The flagellar secretion chaperone FliS from Actinomycetota presents a chemically mixed site. Leucines, alanines and aromatic rings lie among charged side chains on several helices, so a binder has to cover nonpolar surface while leaving polar groups access to water or a partner.

Target sequence: MSSPHLRDRYLQDSINTASPAKLLLMLYDRLILDLMQGEEAMRAEERELAHDKITHAQEIVMELRISLDVEAWSGAPGLANLYGYLLTELIGANIARDPQRVAVCRGLIEPLRDSWREAAAAAVGE

The starting design was an 84-residue minibinder with three helices and a long loop between the first two.

Starting sequence: QELSPAEQLRKDMEEVSRIIRAAAAKAAAASGISDDDYEFNYDYDDFMDDEEKGEEFYELLMEQARRSRGAGGPQTQLFNQLLQ

Backbone model:
Amino acid sequence: MSSPHLRDRYLQDSINTASPAKLLLMLYDRLILDLMQGEEAMRAEERELAHDKITHAQEIVMELRISLDVEAWSGAPGLANLYGYLLTELIGANIARDPQRVAVCRGLIEPLRDSWREAAAAAVGE
Amino acid sequence: QELSPAEQLRKDMEEVSRIIRAAAAKAAAASGISDDDYEFNYDYDDFMDDEEKGEEFYELLMEQARRSRGAGGPQTQLFNQLLQ
């Protein structure tokens, strides 16, 4: 059995030293996971779990929007609009316990994550 | 256009993705990058298997994201790196 302290230390070091690309992909990966698990919890009628997962997803989207400089590049305004839509839609989906609305939100995010992955690979090259 | 708000947003996101991928393709052409040259060295599934560890991961991640705001955030930083 591996030591929990060693694994926890590796996790902390990995996040604390993450490049911008790695940090962004970790945020997107966690967002997608929270949406998927929130959707599944809604379908299973696990109310507290669903609420927890969707709330985490909302907080990630809020952070992405707050940290986005809408004037920095030509795609940023459209991305800000996406994040605003997601915040409103996830709040409504959580209240209504509507897993289909969560699935739609996930479907908007997944292709964008793929594009950021491509960007991350390109940015590593020196 | 007769598209619903979600359909119009999906089209707008295709354009955002195109912008990101175009910058990435230009940067990759200059450096000769392949998929094998980039790996994420975190074991996401192992840390997310345990609800307590998944919560610790989330908290650390959000703290780091908030700390990076002063540098313009990861989206802006990454895109600027592609343009160098």

Every structure and binding outcome described here was predicted by computation, and none was measured. Each round applied its edits to the baseline, the best binder up to that point.

## Round 1: A24L

Binder A24, in helix 1, rested against target A119. With A24L, the design was far less likely to bind, by the model, and the edit was dropped. The leucine met target A122 instead, and helix 1 lost contacts with target W73, G78 and L108. There was probably too little room for it where the helices approached each other.

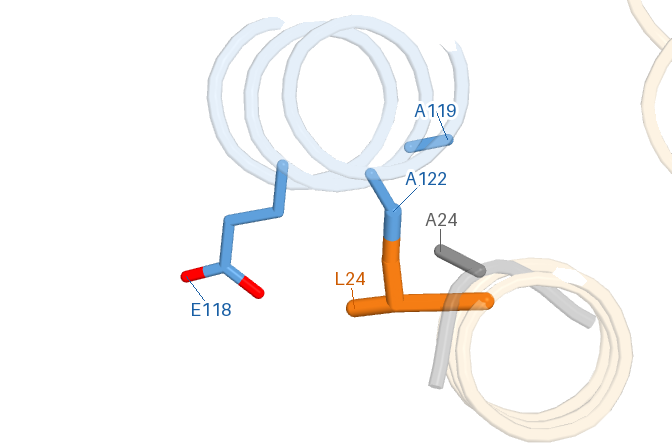
A24L near target E118, A119 and A122, with the old side chain in gray, the new one in orange and target residues in blue. The close-ups each come from a single predicted structure, whose polar contacts are dashed; the text goes by what most predictions agree on, which may be fewer bonds.

## Round 2: L60Y and L61K

In helix 2, binder L60 touched target Q12 and I15, while L61 lay against target M26, L27 and R30. L60Y with L61K underperformed badly in silico and was discarded. The tyrosine contacted target L11 and I15, and the lysine target L23 and M26. Placing a charge among nonpolar residues was a plausible cost, though neither edit was tested alone.

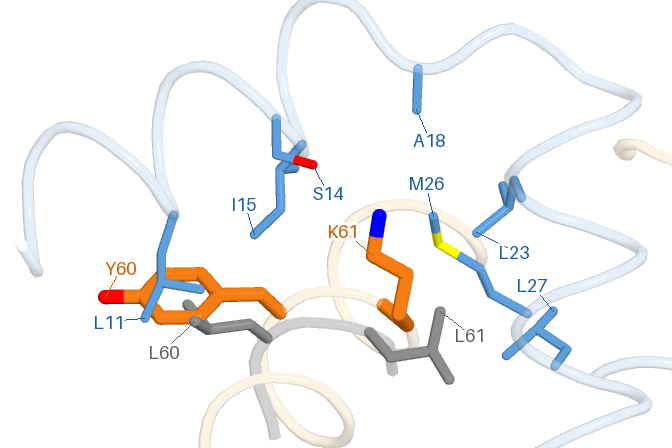
L60Y and L61K with target L11, I15, L23, M26 and L27.

## Round 3: Y38M

Y38M replaced a binder loop tyrosine that leaned on target A121 and V124. The variant performed about like the baseline in silico and was not adopted. Methionine kept both contacts and reached target A120, suggesting that this patch did not require a ring.

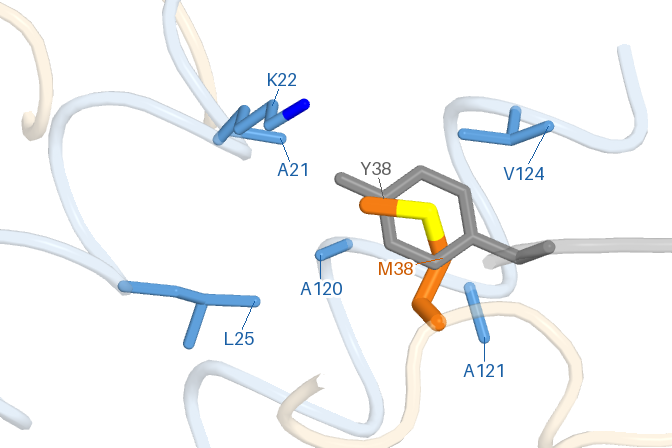
Y38M beside target A120, A121 and V124.

## Round 4: P74I and Q77W

In helix 3, binder P74 sat against target P20, L23 and L24, and binder Q77 also touched that proline. By the model, P74I with Q77W made binding less likely, so the baseline stood. Both new residues kept the same partners, while binder K53 and R67 lost polar links to target D8 and N16, respectively. The added bulk or the loss of proline may have shifted the fit.

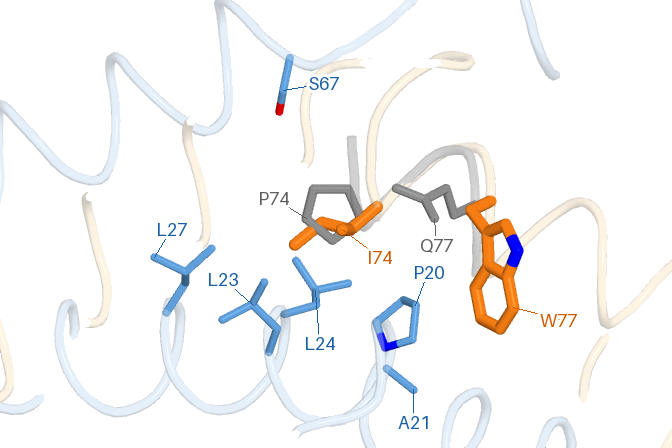
P74I and Q77W around target P20, L23 and L24.

## Round 5: D35L and F79M

Binder D35, in the loop, had no lasting target contact, and F79, in helix 3, touched target W73. D35L with F79M outperformed the baseline in silico, and both edits were carried forward. The leucine covered target A121 and A122, while the methionine reached target W116 as well as W73. Binder T76 also gained a hydrogen bond to the backbone of target D69. A new nonpolar anchor for the loop or a flexible fit against the tryptophans could have explained the gain.

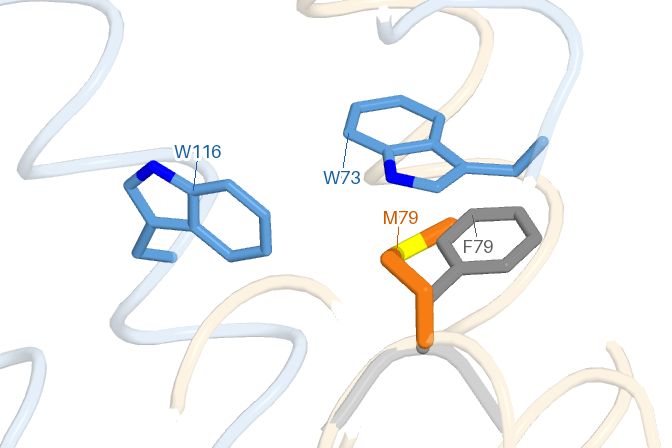
F79M with target W73 and W116.

## Round 6: Y38M and S68M

Binder Y38 still lay on target A121 and V124, and S68, in helix 2, only grazed target L23. Combining Y38M with S68M left the modelled likelihood of binding about the same, and neither was kept. Binder M38 held the tyrosine's contacts, and M68 settled against target P20 and L23. The extra nonpolar contact brought no evident net benefit.

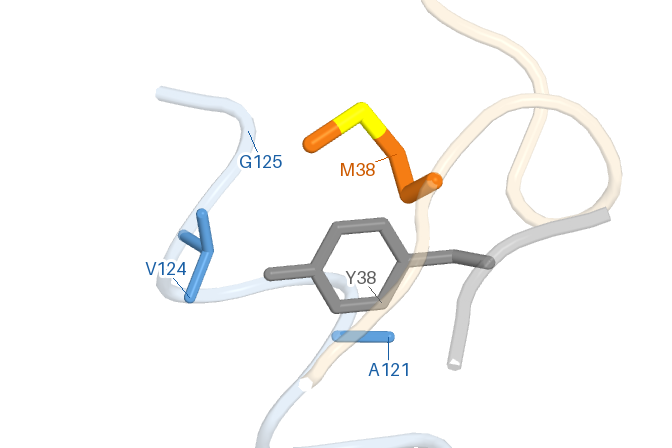
Y38M near target A121, V124 and G125.

## Round 7: L9A

L9A shortened a binder side chain in helix 1 that touched target L82 and Y85. The result was more likely to bind, by the model, and became the baseline. Alanine retained the contact with target Y85, which binder P5 now also reached, and binder M13 moved from target G78 toward L108 and P111. Removing bulk may have let the helix seat better.

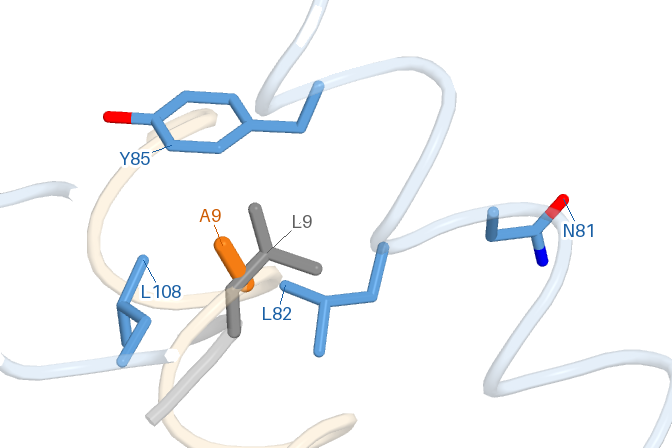
L9A among target N81, L82, Y85 and L108.

## Round 8: F40Y and M48W

In the binder loop, F40 contacted target K22, L25 and A120, and M48 contacted target R30 and L33. F40Y with M48W roughly matched the baseline in silico and was set aside. The tyrosine had no stable partner, and the tryptophan kept only target L33. These lost loop contacts apparently mattered little to the prediction.

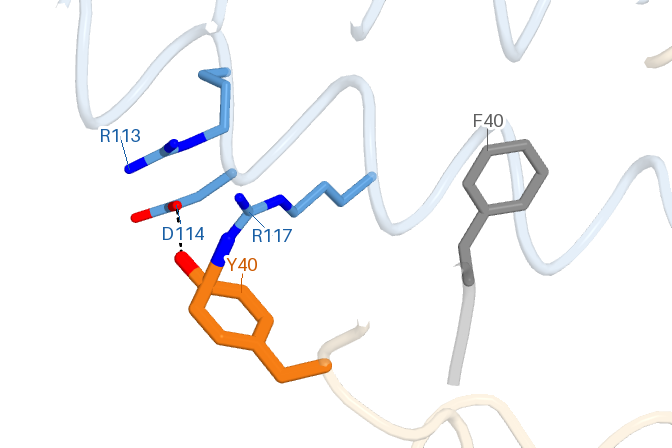
F40Y with target R113, D114 and R117, showing the old binder laid onto the new pose.

## Round 9: F57Y

Binder F57, in helix 2, lay against target I15 and M26. F57Y made no appreciable difference in silico, so phenylalanine stayed. The tyrosine had the same partners, which suggested that the ring supplied the contact and the hydroxyl was merely tolerated.

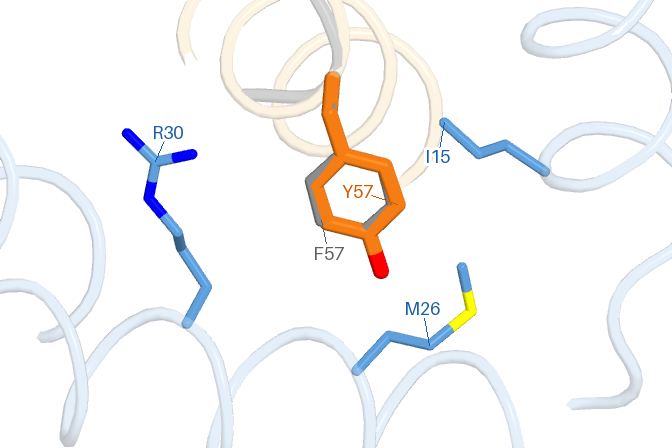
F57Y beside target I15, M26 and R30.

## Round 10: P74A and Q75P

Binder P74 touched target P20, L23 and L24. Its neighbour Q75 nestled among target L24, L68, Y83 and W116, hydrogen bonding to Y83 and the backbone of L64. P74A with Q75P underperformed in silico and was rejected. The alanine no longer reached target L23, and the new proline kept only target L24 and W116. Losing the glutamine's hydrogen bonds was a likely cost, although the edit at position 74 may have contributed.

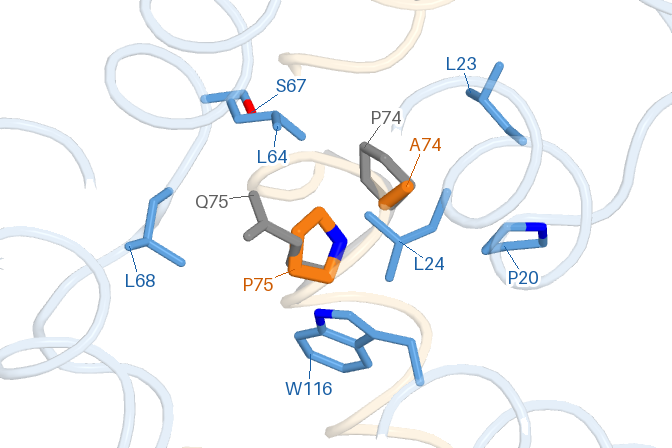
P74A and Q75P with target P20, L23, L24, L64, L68 and W116.

## Round 11: I20T

I20T changed a binder isoleucine in helix 1 that met target W73, S115 and W116. By the model, binding was about as likely as before, and the baseline was retained. Threonine lost target W73 but held the other two, perhaps because its branched shape preserved enough of the fit.

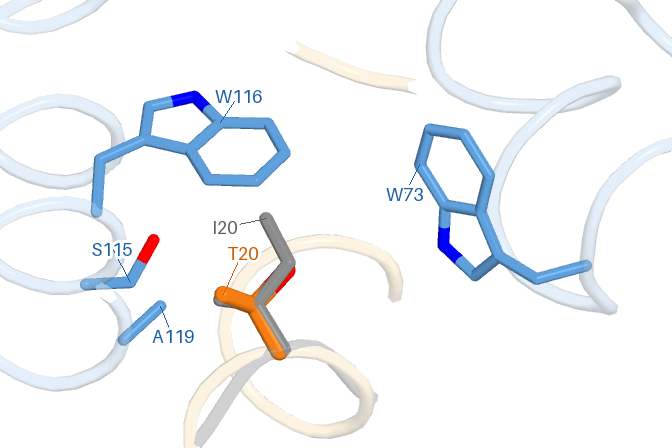
I20T near target W73, S115, W116 and A119.

## Round 12: I33A and K53Y

Binder I33, in the loop, touched target A122 and G125, while binder K53, in helix 2, sat near the like charge of target R7. I33A with K53Y came out about level in silico and was not kept. The alanine made no lasting contact, and the tyrosine lay against target R7. Either both edits were minor, or relief of repulsion offset the lost packing.

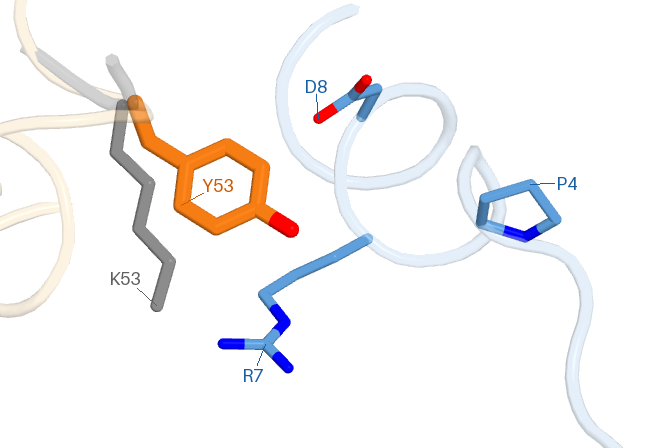
K53Y with target P4, R7 and D8.

## Round 13: Y42D

Binder Y42, in the loop, rested on target K22 and M26 and hydrogen bonded to target D29. The Y42D variant was about equally likely to bind, by the model, and was passed over. Aspartate found no steady partner, but binder Y44 picked up target K22 and binder M48 reached target D29. The loop may have rearranged enough to compensate.

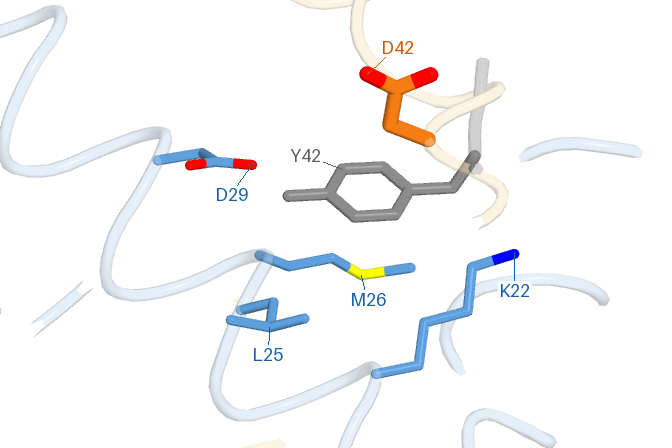
Y42D beside target K22, L25, M26 and D29.

## Round 14: M48V and Q75I

Binder M48 lay on target R30 and L33, and binder Q75 made its hydrogen bonds to target Y83 and the L64 backbone. M48V with Q75I underperformed by a wide margin in silico, and both were dropped. Valine kept only target L33, while isoleucine gave up all the glutamine's partners for target L23 and S67. Position 48 had lost the same contact in round 8 without a net penalty, so Q75I was the likelier cause, though it was not isolated.

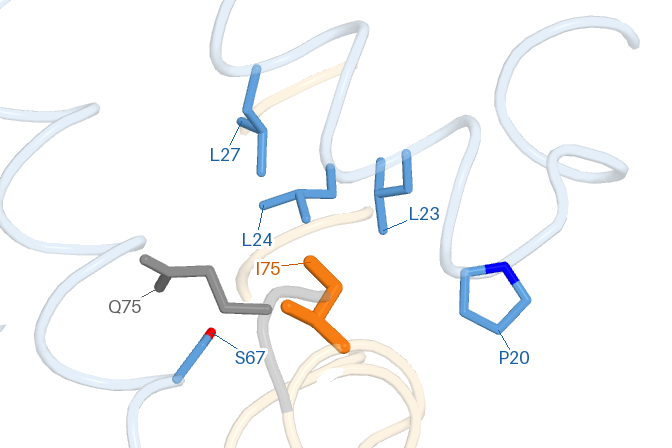
Q75I with target L23, L24 and S67, showing the old binder laid onto the new pose.

## Round 15: I33S and F47Y

In the binder loop, I33 contacted target A122 and G125, and F47 contacted target L11. Performance in silico was essentially unchanged by I33S with F47Y, and the baseline remained. Serine just brushed target G125, while tyrosine stayed on target L11. As in round 12, a large side chain at position 33 seemed dispensable.

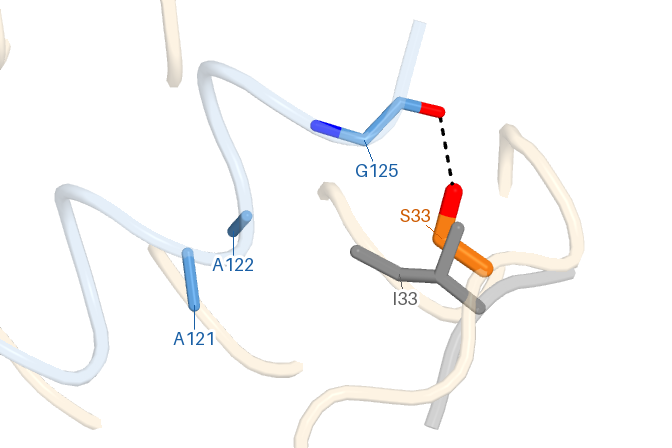
I33S near target A121, A122 and G125.

## Round 16: K53R

K53R preserved the positive charge of binder K53, which sat close to target R7. The model found the variant about as likely to bind as the baseline, and it was not adopted. Arginine formed a salt bridge with target D8 but also lay against R7, so attraction and repulsion may have balanced.

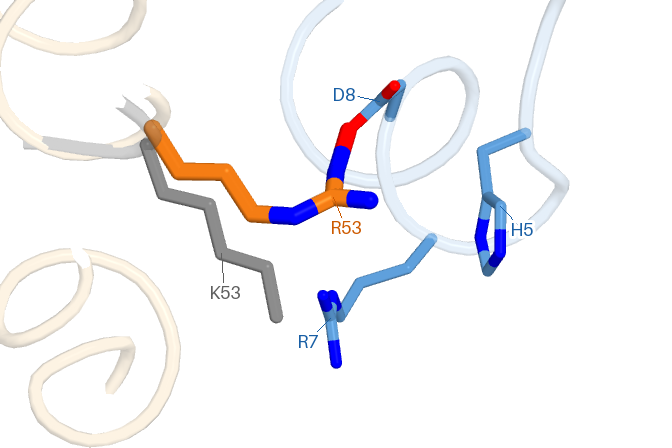
K53R with target H5, R7 and D8.

## Round 17: K53E

K53E reversed the charge of the same binder lysine next to target R7. It neither outperformed nor underperformed in silico, and lysine stayed. Glutamate formed a salt bridge with target R7, while one between binder E51 and the target's own K53 disappeared, as in rounds 12 and 16. Given the similar results with tyrosine and arginine, charge at this binder position probably counted for little.

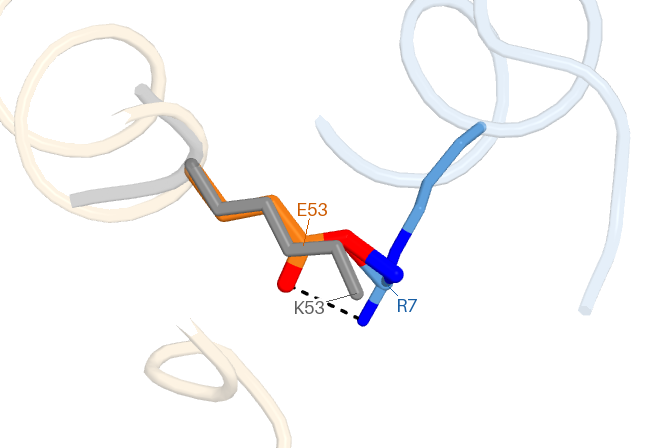
K53E beside target R7.

## Round 18: Y42V and T76N

Binder Y42 contacted target K22, M26 and D29, and binder T76, in helix 3, hydrogen bonded to the backbone of target D69. Y42V with T76N roughly tied the baseline in silico and was not carried forward. Valine had no lasting contact, whereas asparagine hydrogen bonded to target W73 and the S67 backbone and touched D69 and A72. Since losing the tyrosine alone had been neutral, the new bonds probably added little.

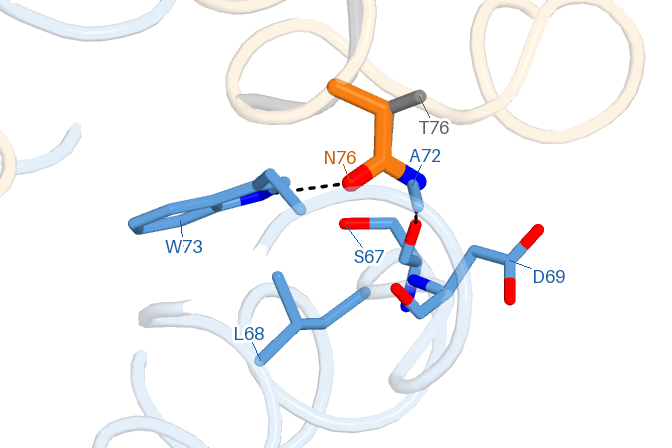
T76N among target S67, D69, A72 and W73.

## What the predictions favored

The best design was the baseline from round 7, carrying L9A, D35L and F79M. By the model, it was far more likely to bind than the start, and its interface was predicted with confidence.

Final sequence: QELSPAEQARKDMEEVSRIIRAAAAKAAAASGISLDDYEFNYDYDDFMDDEEKGEEFYELLMEQARRSRGAGGPQTQLMNQLLQ

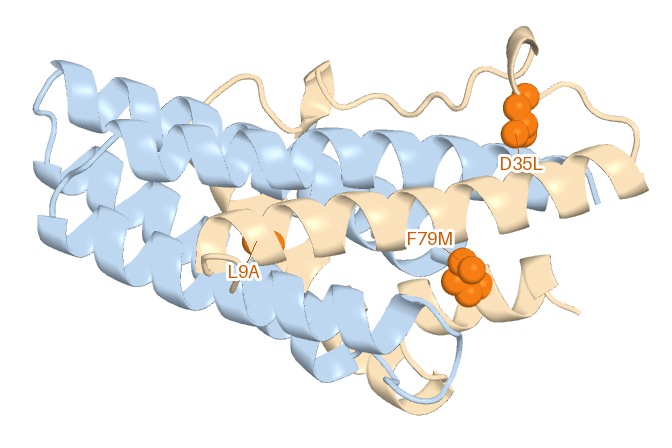
The final complex, with FliS in pale blue, the binder in pale orange and the side chains from L9A, D35L and F79M as orange spheres.

Along binder helix 1, the predictions favored alanine over leucine at positions 9 and 24, facing target Y85 and A119, with binder M13 and V16 supplying larger nonpolar contacts. In helix 2, they favored keeping the leucines at 60 and 61 against target I15, M26 and L27, and accepted phenylalanine or tyrosine at 57. Helix 3 fared best with P74 on the target's P20, L23 and L24 patch, and with Q75 hydrogen bonding inside a largely nonpolar pocket. Methionine at 79, against the target's tryptophans, and leucine at 35, against its alanines, were favored as a pair. The other loop positions tested and binder position 53 were permissive.

The changes to avoid, by the model, were added bulk at position 24 and, on the evidence of paired edits only, a charge at 61 alongside a ring at 60, bulky residues at 74 and 77, and replacing the glutamine at 75 with a side chain unable to hydrogen bond.